User: The target is an Imm1 family immunity protein from Kineosporia.

Target sequence: MTSTPSEASSATGRNGGGRRSPLMLQWSRDESSGMPLEALVADRSELAAVLARIQAQAGQEGIGSMVHVWAPGTLHDVGPGPQEPEVHIETVIGDPAGAGLRWLGEVDALQAFNPDRIAPQGPITFDNCGNADEFPPSVFRLTLTDVQDILTEYLETGNRTATLAWTSLAFMGDPEP

Starting minibinder: MTAEELMQLLNQSRARAKAIVRRAGKYGLNPKNREVFEANYDRALDALEALEERGVLPPEEIEAHRAELEEVREKFDAL

Computed backbone of the complex, before any changes:
């Protein structure tokens, strides 16, 4: 009864019709404390508000922001290190050239794309909780609305949405497709 | 690339390089921040040189953009 496949069985709140546990979002770094900013969201309205806030902050700072997202209720021991969630979502928002999202599950590591959007001209730099990093253009084929839709479905159902396409992760230095 | 796409790349890469300077000032310079700064600086400079080669901007605008990039480089080097 404790395995990840239990989400495929008839369990309360796991069948896609009920509300799931909240999501934790972490991004940026508070200058005075050195700790990430964070928000716990319980529904789509709170999620939308936090994403809008992060987008606005990124616009003011002139750099996109990676937001780390997971469900605290799925944290479990995996060894001597910190607990890990069943899914760690990395999403970059706030850059005018596009948004991106990576789904880092226990068995699948995938990135989302909207087939109707082309990649930007070059890699996008973003803030990852106080450090600068960058991903290749093919990561950034989403709108903020696409990101919000993916996160809302995960929040409400625990599932990775089928309404967008998914492909293998792209890394800096990979050949251009 | 079109001239419009080159202008976007120039403006975006410069803005990202400037943001890295600000963040390195807050959190310290490390090899990763240096690597990403250099990549954005080079993209901005290459885009500017491509725009100059095409002759689509007045020389005064080219030099203003170059001066802005020089300022960003100076601020980074001062970290």
């Amino acid at each position: 009864m404790t395995s990840t496949p239990s989400e495929a069985s008839s369990a309360t709140g796991r069948n896609g019709g009920g509300r799931r546990s909240p999501l934790m979002l972490q991004w940026s770094r508070d200058e005075s404390s050195g700790m990430p900013l964070e928000a716990l969201v319980a529904d789509r309205s709170e999620l939308a508000a936090v994403l809008a806030r992060i987008q606005a902050q990124a616009g003011q700072e002139g750099i996109g922001s990676m937001v780390h997202v997971w469900a605290p209720g799925t944290l479990h021991d995996v060894g001597p290190g910190p607990q890990e969630p069943e899914v760690h979502i990395e999403t970059v928002i706030g850059d005018p050239a596009g948004a991106g999202l990576r789904w880092l599950g226990e068995v699948d590591a995938l990135q989302a794309f909207n087939p109707d959007r082309i990649a930007p001209q070059g890699p996008i730099t973003f803030d990852n909780c106080g450090n600068a990093d960058e991903f290749p253009p093919s990561v950034f084929r989403l709108t903020l609305t696409d990101v919000q839709d993916i996160l809302t479905e995960y929040l409400e159902t625990g599932n990775r949405t089928a309404t967008l396409a998914w492909t293998s992760l792209a890394f800096m230095g990979d050949p251009e497709p | 690339m079109t001239a419009e796409e080159l202008m976007q790349l120039l403006n975006q890469s410069r803005a990202r390089a400037k943001a890295i300077v600000r963040r390195a000032g807050k959190y310290g310079l490390n090899p990763k921040n240096r690597e990403v700064f250099e990549a954005n600086y080079d993209r901005a400079l290459d885009a500017l040189e491509a725009l100059e080669e095409r002759g689509v901007l007045p020389p005064e605008e080219i030099e203003a953009h170059r001066a802005e990039l020089e300022e960003v480089r100076e601020k980074f080097d001062a970290l």

Expert: Every structure and every effect on binding here is a computer prediction, not a measurement.

User: Does I20Q+Y27F, in the binder's first helix, tighten or loosen the modelled complex?

Expert: It loosens it. Neither the start nor this variant docks reliably, so contacts cannot explain why. The start remains the working design.

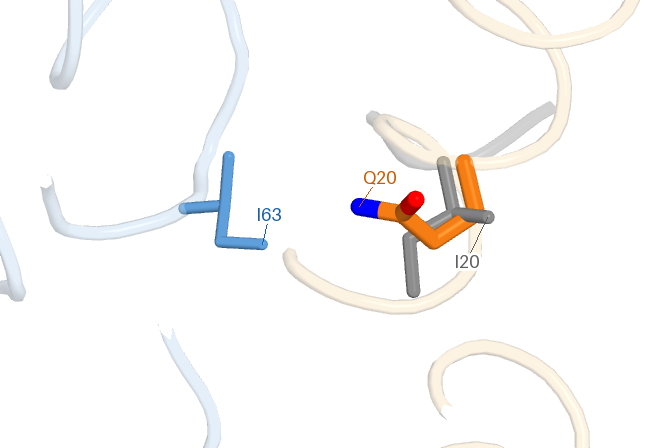
I20Q with target I63, showing the old side chain in gray, the new in orange and the target in blue. Each close-up shows one of several predicted models, with close polar atoms joined by dashes; some don't hold up in repeat predictions, and the text doesn't count them.

User: Is N40S, in helix 2, a better binder than the working design?

Expert: No, it is predicted to be poorer and is dropped. Serine shortens a polar side chain, but the placement is still too uncertain to interpret.

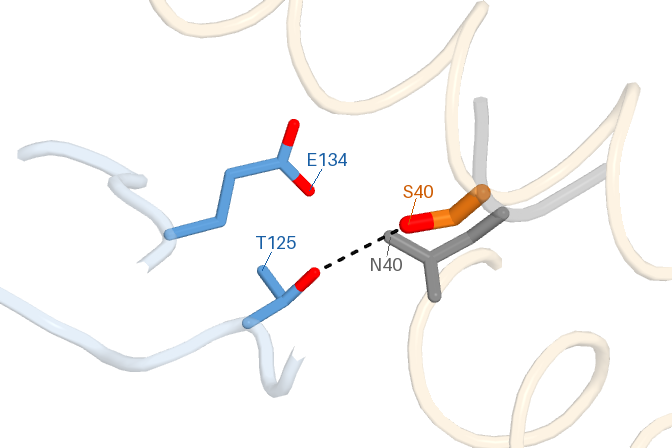
N40S with target T125 and E134.

User: Is E5R+A19L, in helix 1, predicted to bind better?

Expert: No, predicted worse. Reversing a charge and enlarging an alanine leaves the docking unresolved, and neither is kept.

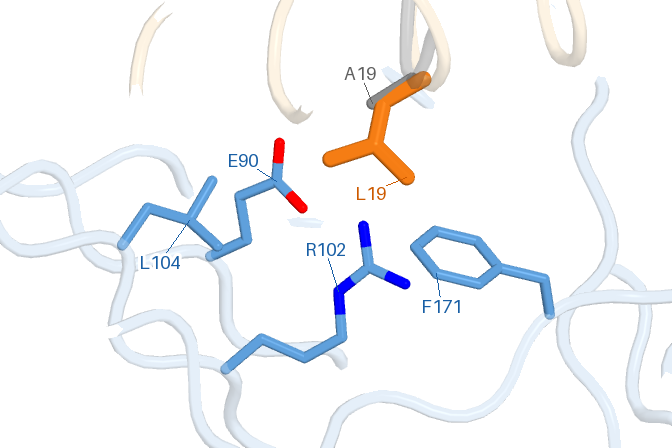
A19L with target E90, R102, L104 and F171.

User: Should I expect R22K+V36D, spanning helices 1 and 2, to leave binding intact?

Expert: Expect a change for the worse. There is again no dependable structure to explain it, and the start stays.

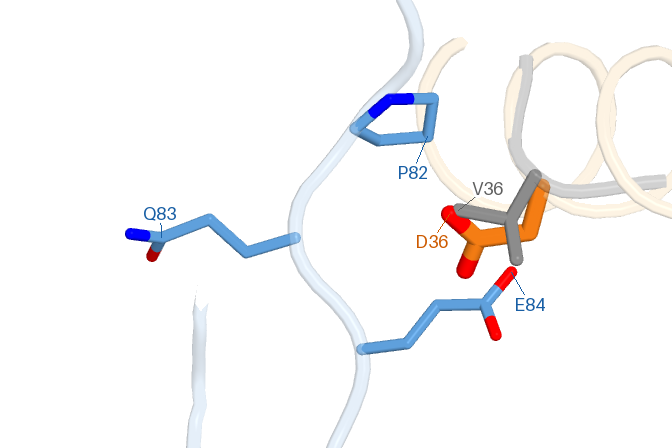
V36D with target P82, Q83 and E84.

User: Is R14V+N33S, across the same helices, harmful or helpful?

Expert: Helpful in the prediction, and it becomes the working design. The binder now has a defined position, with its S33 hydrogen bonding to the backbone of target A132. Binder V14 makes no lasting contact, though either substitution could be responsible.

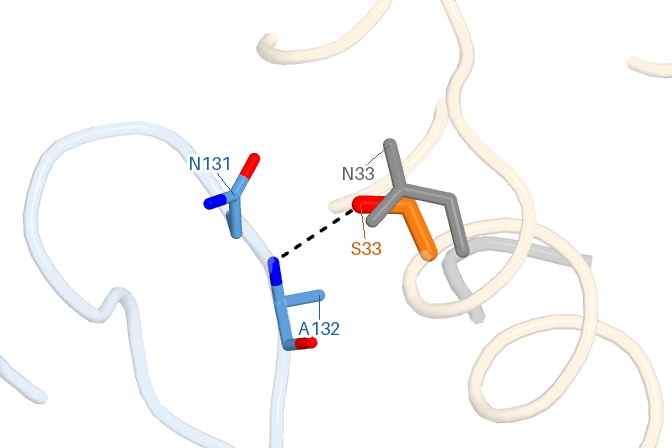
N33S with target N131 and A132.

User: Binder Y27 lies against target R29 and G130 and hydrogen bonds to the R29 backbone. Does Y27F alone tighten or loosen the complex?

Expert: It tightens the modelled complex greatly and is kept. F27 gives up the hydrogen bond but rests against target R29, D30, E31 and G130. Without its hydroxyl, the ring may fit this loop better. Its earlier loss comes with I20Q and in a different background.

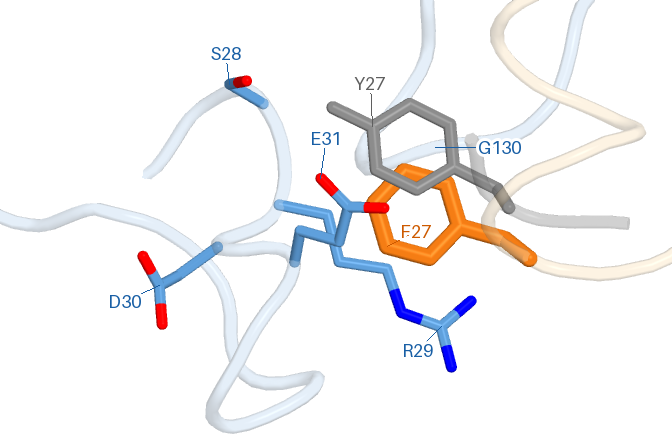
Y27F with target R29, D30, E31 and G130.

User: In helix 2, binder K32 forms a salt bridge with target D133, while binder V36 touches target T125, A132, D133 and E134. Is K32R+V36H a better binder than the working design?

Expert: No, it is predicted to be far poorer, with no reliable docking. Arginine keeps the charge, so I suspect the larger, more polar histidine fits badly in valine's place, but the two are not separated.

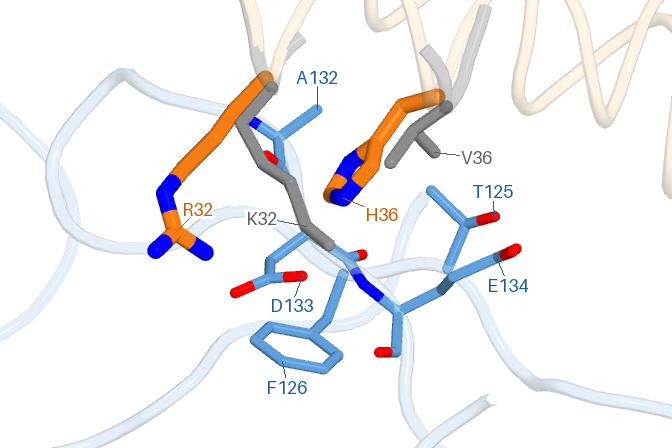
K32R+V36H with target T125, A132, D133 and E134.

User: Binder F27 covers the target loop around R29, and binder R43, in helix 2, touches target P123 and pairs with E134. Is F27L+R43M predicted to bind better?

Expert: No, predicted much worse, and its placement becomes uncertain. Losing the flat ring, the salt bridge or both could account for that.

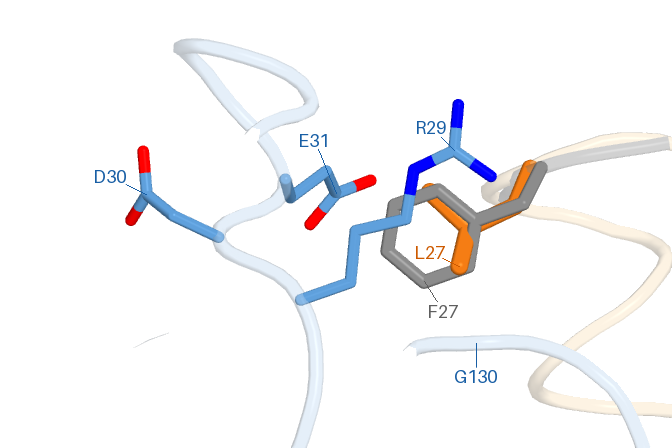
F27L with target R29, D30, E31 and G130.

User: Binder R16, in helix 1, forms a salt bridge with target D95 and leans on T125. Should I expect R16T to leave binding intact?

Expert: Expect a large change for the worse. The binder docks differently, and its T16 holds no steady contact. A short, neutral threonine cannot replace the salt bridge, which probably anchors this design.

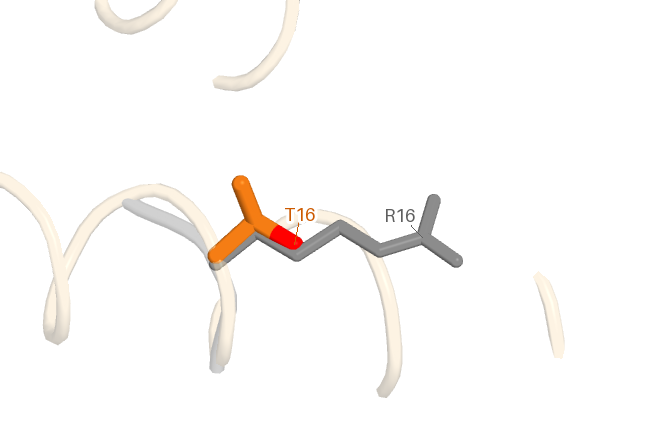
R16T, with no target residue near enough to draw.

User: One helical turn away, binder Q12 only grazes target P96. Is Q12W+R16T harmful or helpful?

Expert: Helpful, by prediction, and both enter the working design. Binder W12 spreads over target G59, G62, I63, D95 and P96 and hydrogen bonds to D95. Binder T16 touches target I63 and T125, and bonds to the G62 backbone through both its own backbone and its hydroxyl. Binder F27 loses target D30, and binder R43 loses target P123.

Since R16T alone does badly, tryptophan makes the difference. Its broad ring probably suits the exposed backbone around the target's glycines, holding the helix where threonine can contribute.

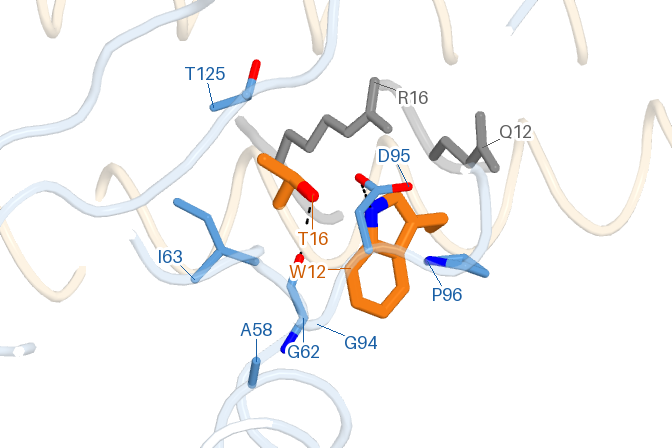
Q12W+R16T with target G62, I63, D95, P96 and T125.

User: In helix 2, binder A39 brushes target E134, and binder N40 hydrogen bonds to target T125. Does A39E+N40R tighten or loosen the complex?

Expert: It loosens the modelled complex sharply, leaving no trustworthy arrangement. Glutamate may repel target E134, and arginine may crowd T125.

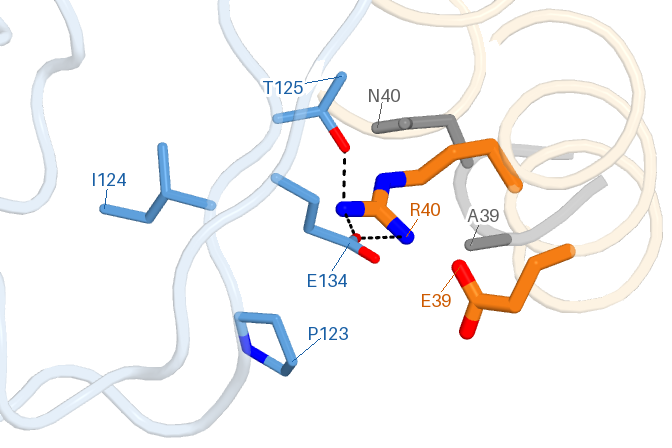
A39E+N40R with target P123, T125 and E134.

User: Binder T16 bonds to target G62, while binder S33 now only skims target N131 and A132. Is T16L+S33L a better binder than the working design?

Expert: No, it is predicted to be far poorer and finds no convincing position. Both substitutions replace a small hydroxyl-bearing residue with a larger hydrophobic one, plausibly too bulky so near the target backbone.

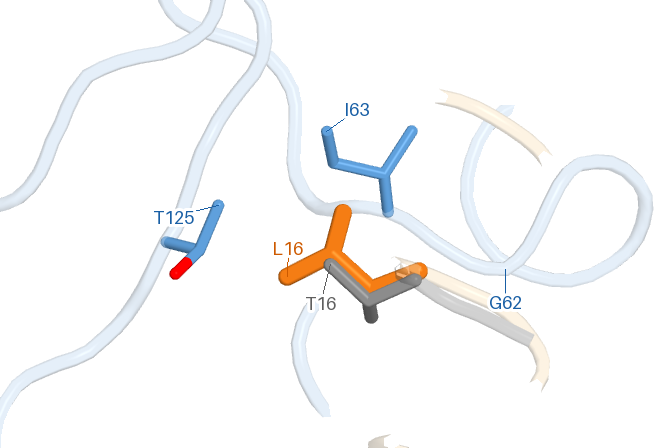
T16L with target G62, I63 and T125.

User: Is T16Y alone, replacing that threonine beside target G62, I63 and T125, predicted to bind better?

Expert: No, predicted far worse, with uncertain docking. This isolates position 16: with binder W12 nearby, there is probably no room for a rigid ring, and tyrosine's hydroxyl sits too far out to copy threonine's bond.

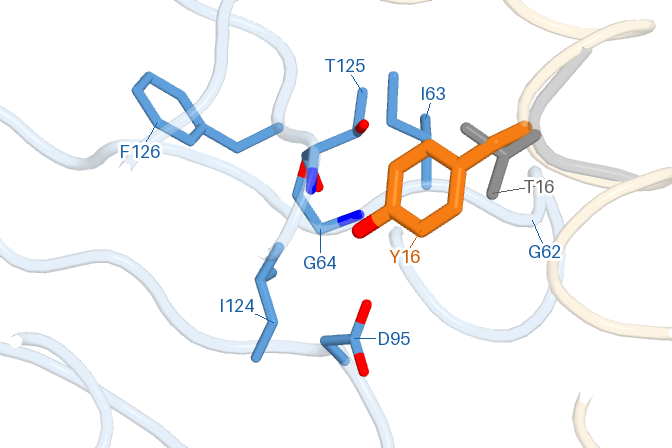
T16Y with target G62, I63, D95 and T125.

User: In helix 1, binder R23 forms salt bridges with target E61 and D127, and binder F27 touches target R29, E31 and G130. Should I expect R23E+F27E to leave binding intact?

Expert: Expect it to become much worse. No clear binding mode remains. The pair removes a positive charge and a ring while putting negative charges beside acidic target residues, so repulsion and lost packing are both likely.

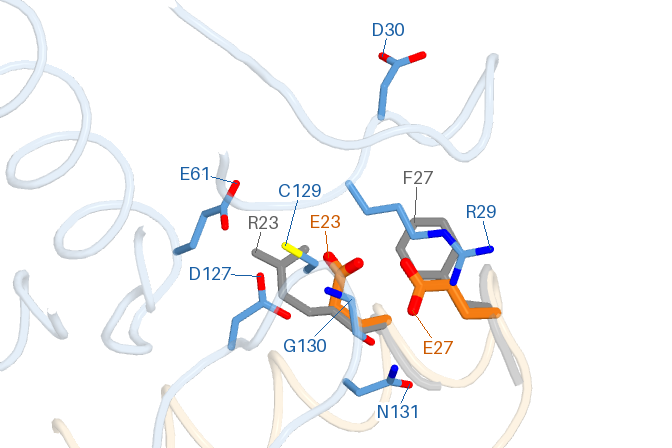
R23E+F27E with target R29, E61, D127 and G130.

User: Binder N40 hydrogen bonds to target T125, while binder F76, in helix 3, has no consistent target contact. Is N40G+F76V harmful or helpful?

Expert: Predicted helpful, and both are carried forward. Binder G40 just brushes target T125, and binder V76 still makes no steady contact. Binder R43 regains target P123 and hydrogen bonds to T125, while binder S33 settles against target A132. In exchange, binder R23 loses its bridge to target E61, and binder F27 and K32 stop packing against target G130 and D133, respectively.

Glycine may let helix 2 sit differently. However, shortening to serine does not help the starting design, so small size is no general rule, and F76V could contribute indirectly.

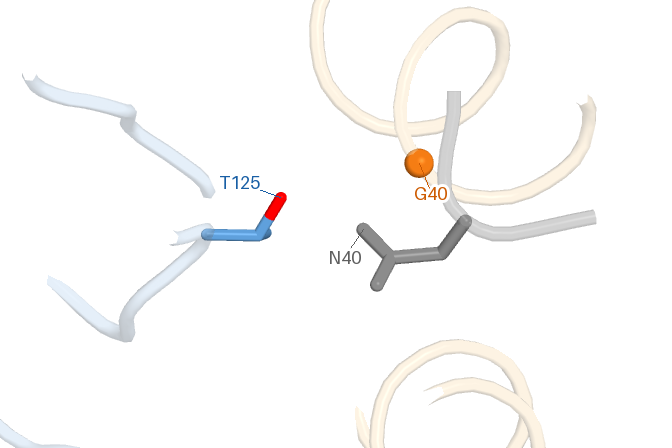
N40G with target T125.

User: Binder T16 still bonds to target G62 and touches I63 and T125. Does T16V tighten or loosen the complex?

Expert: It loosens the modelled complex greatly. The binder moves, and its V16 meets target H68 and C129 instead. Valine has nearly threonine's shape, with a methyl replacing the hydroxyl, which suggests that the hydrogen bond matters as well as size.

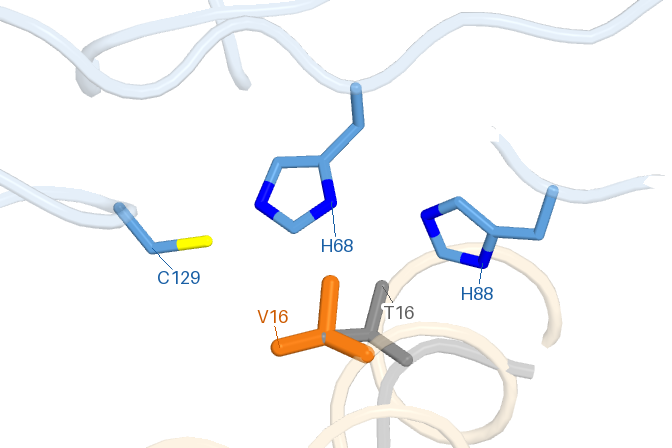
T16V with target H68, H88 and C129.

User: Which design comes out best overall?

Expert: The one carrying Q12W+R14V+R16T+Y27F+N33S+N40G+F76V. It is predicted to bind far better than the start, with a confidently modelled interface.

Final sequence: MTAEELMQLLNWSVATAKAIVRRAGKFGLNPKSREVFEAGYDRALDALEALEERGVLPPEEIEAHRAELEEVREKVDAL

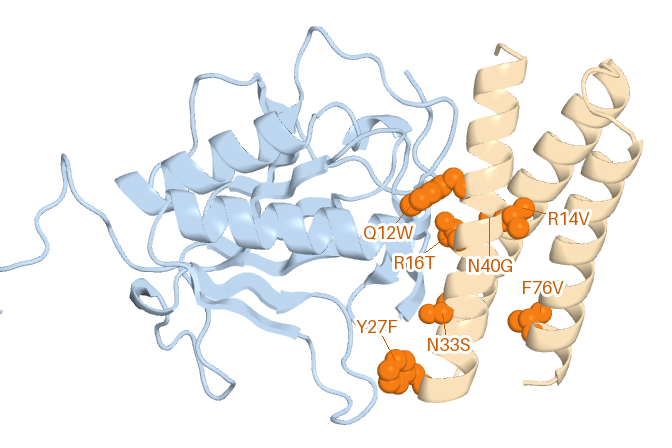
The final complex, with the target pale blue, the binder pale orange and side chains that differ from the start as orange spheres.

User: What does this target want from a binder?

Expert: On binder helix 1, the predictions favor tryptophan at 12, covering the target surface around G62 and P96, together with threonine at 16, offering a hydroxyl to the G62 backbone. Without that tryptophan, arginine serves better than threonine. They also favor phenylalanine over tyrosine at 27, against target R29 and E31. Positive side chains suit the nearby acids: binder R22, R23 and K26 pair with target E61, D127 and E31, respectively, though none is tested alone.

On helix 2, the favored design has a small serine at 33 bonding to target A132, a compact valine at 36 against target A132 through E134, glycine at 40, and arginine at 43 reaching target P123, T125 and E134. Support for these comes from contacts and paired substitutions, so it is less certain.

The predictions argue against valine or tyrosine at binder position 16. From paired substitutions, they also discourage leucines at 16 and 33, extra bulk at 36 and 40, losing the ring at 27 or the charge at 43, and negative charges facing this acidic surface.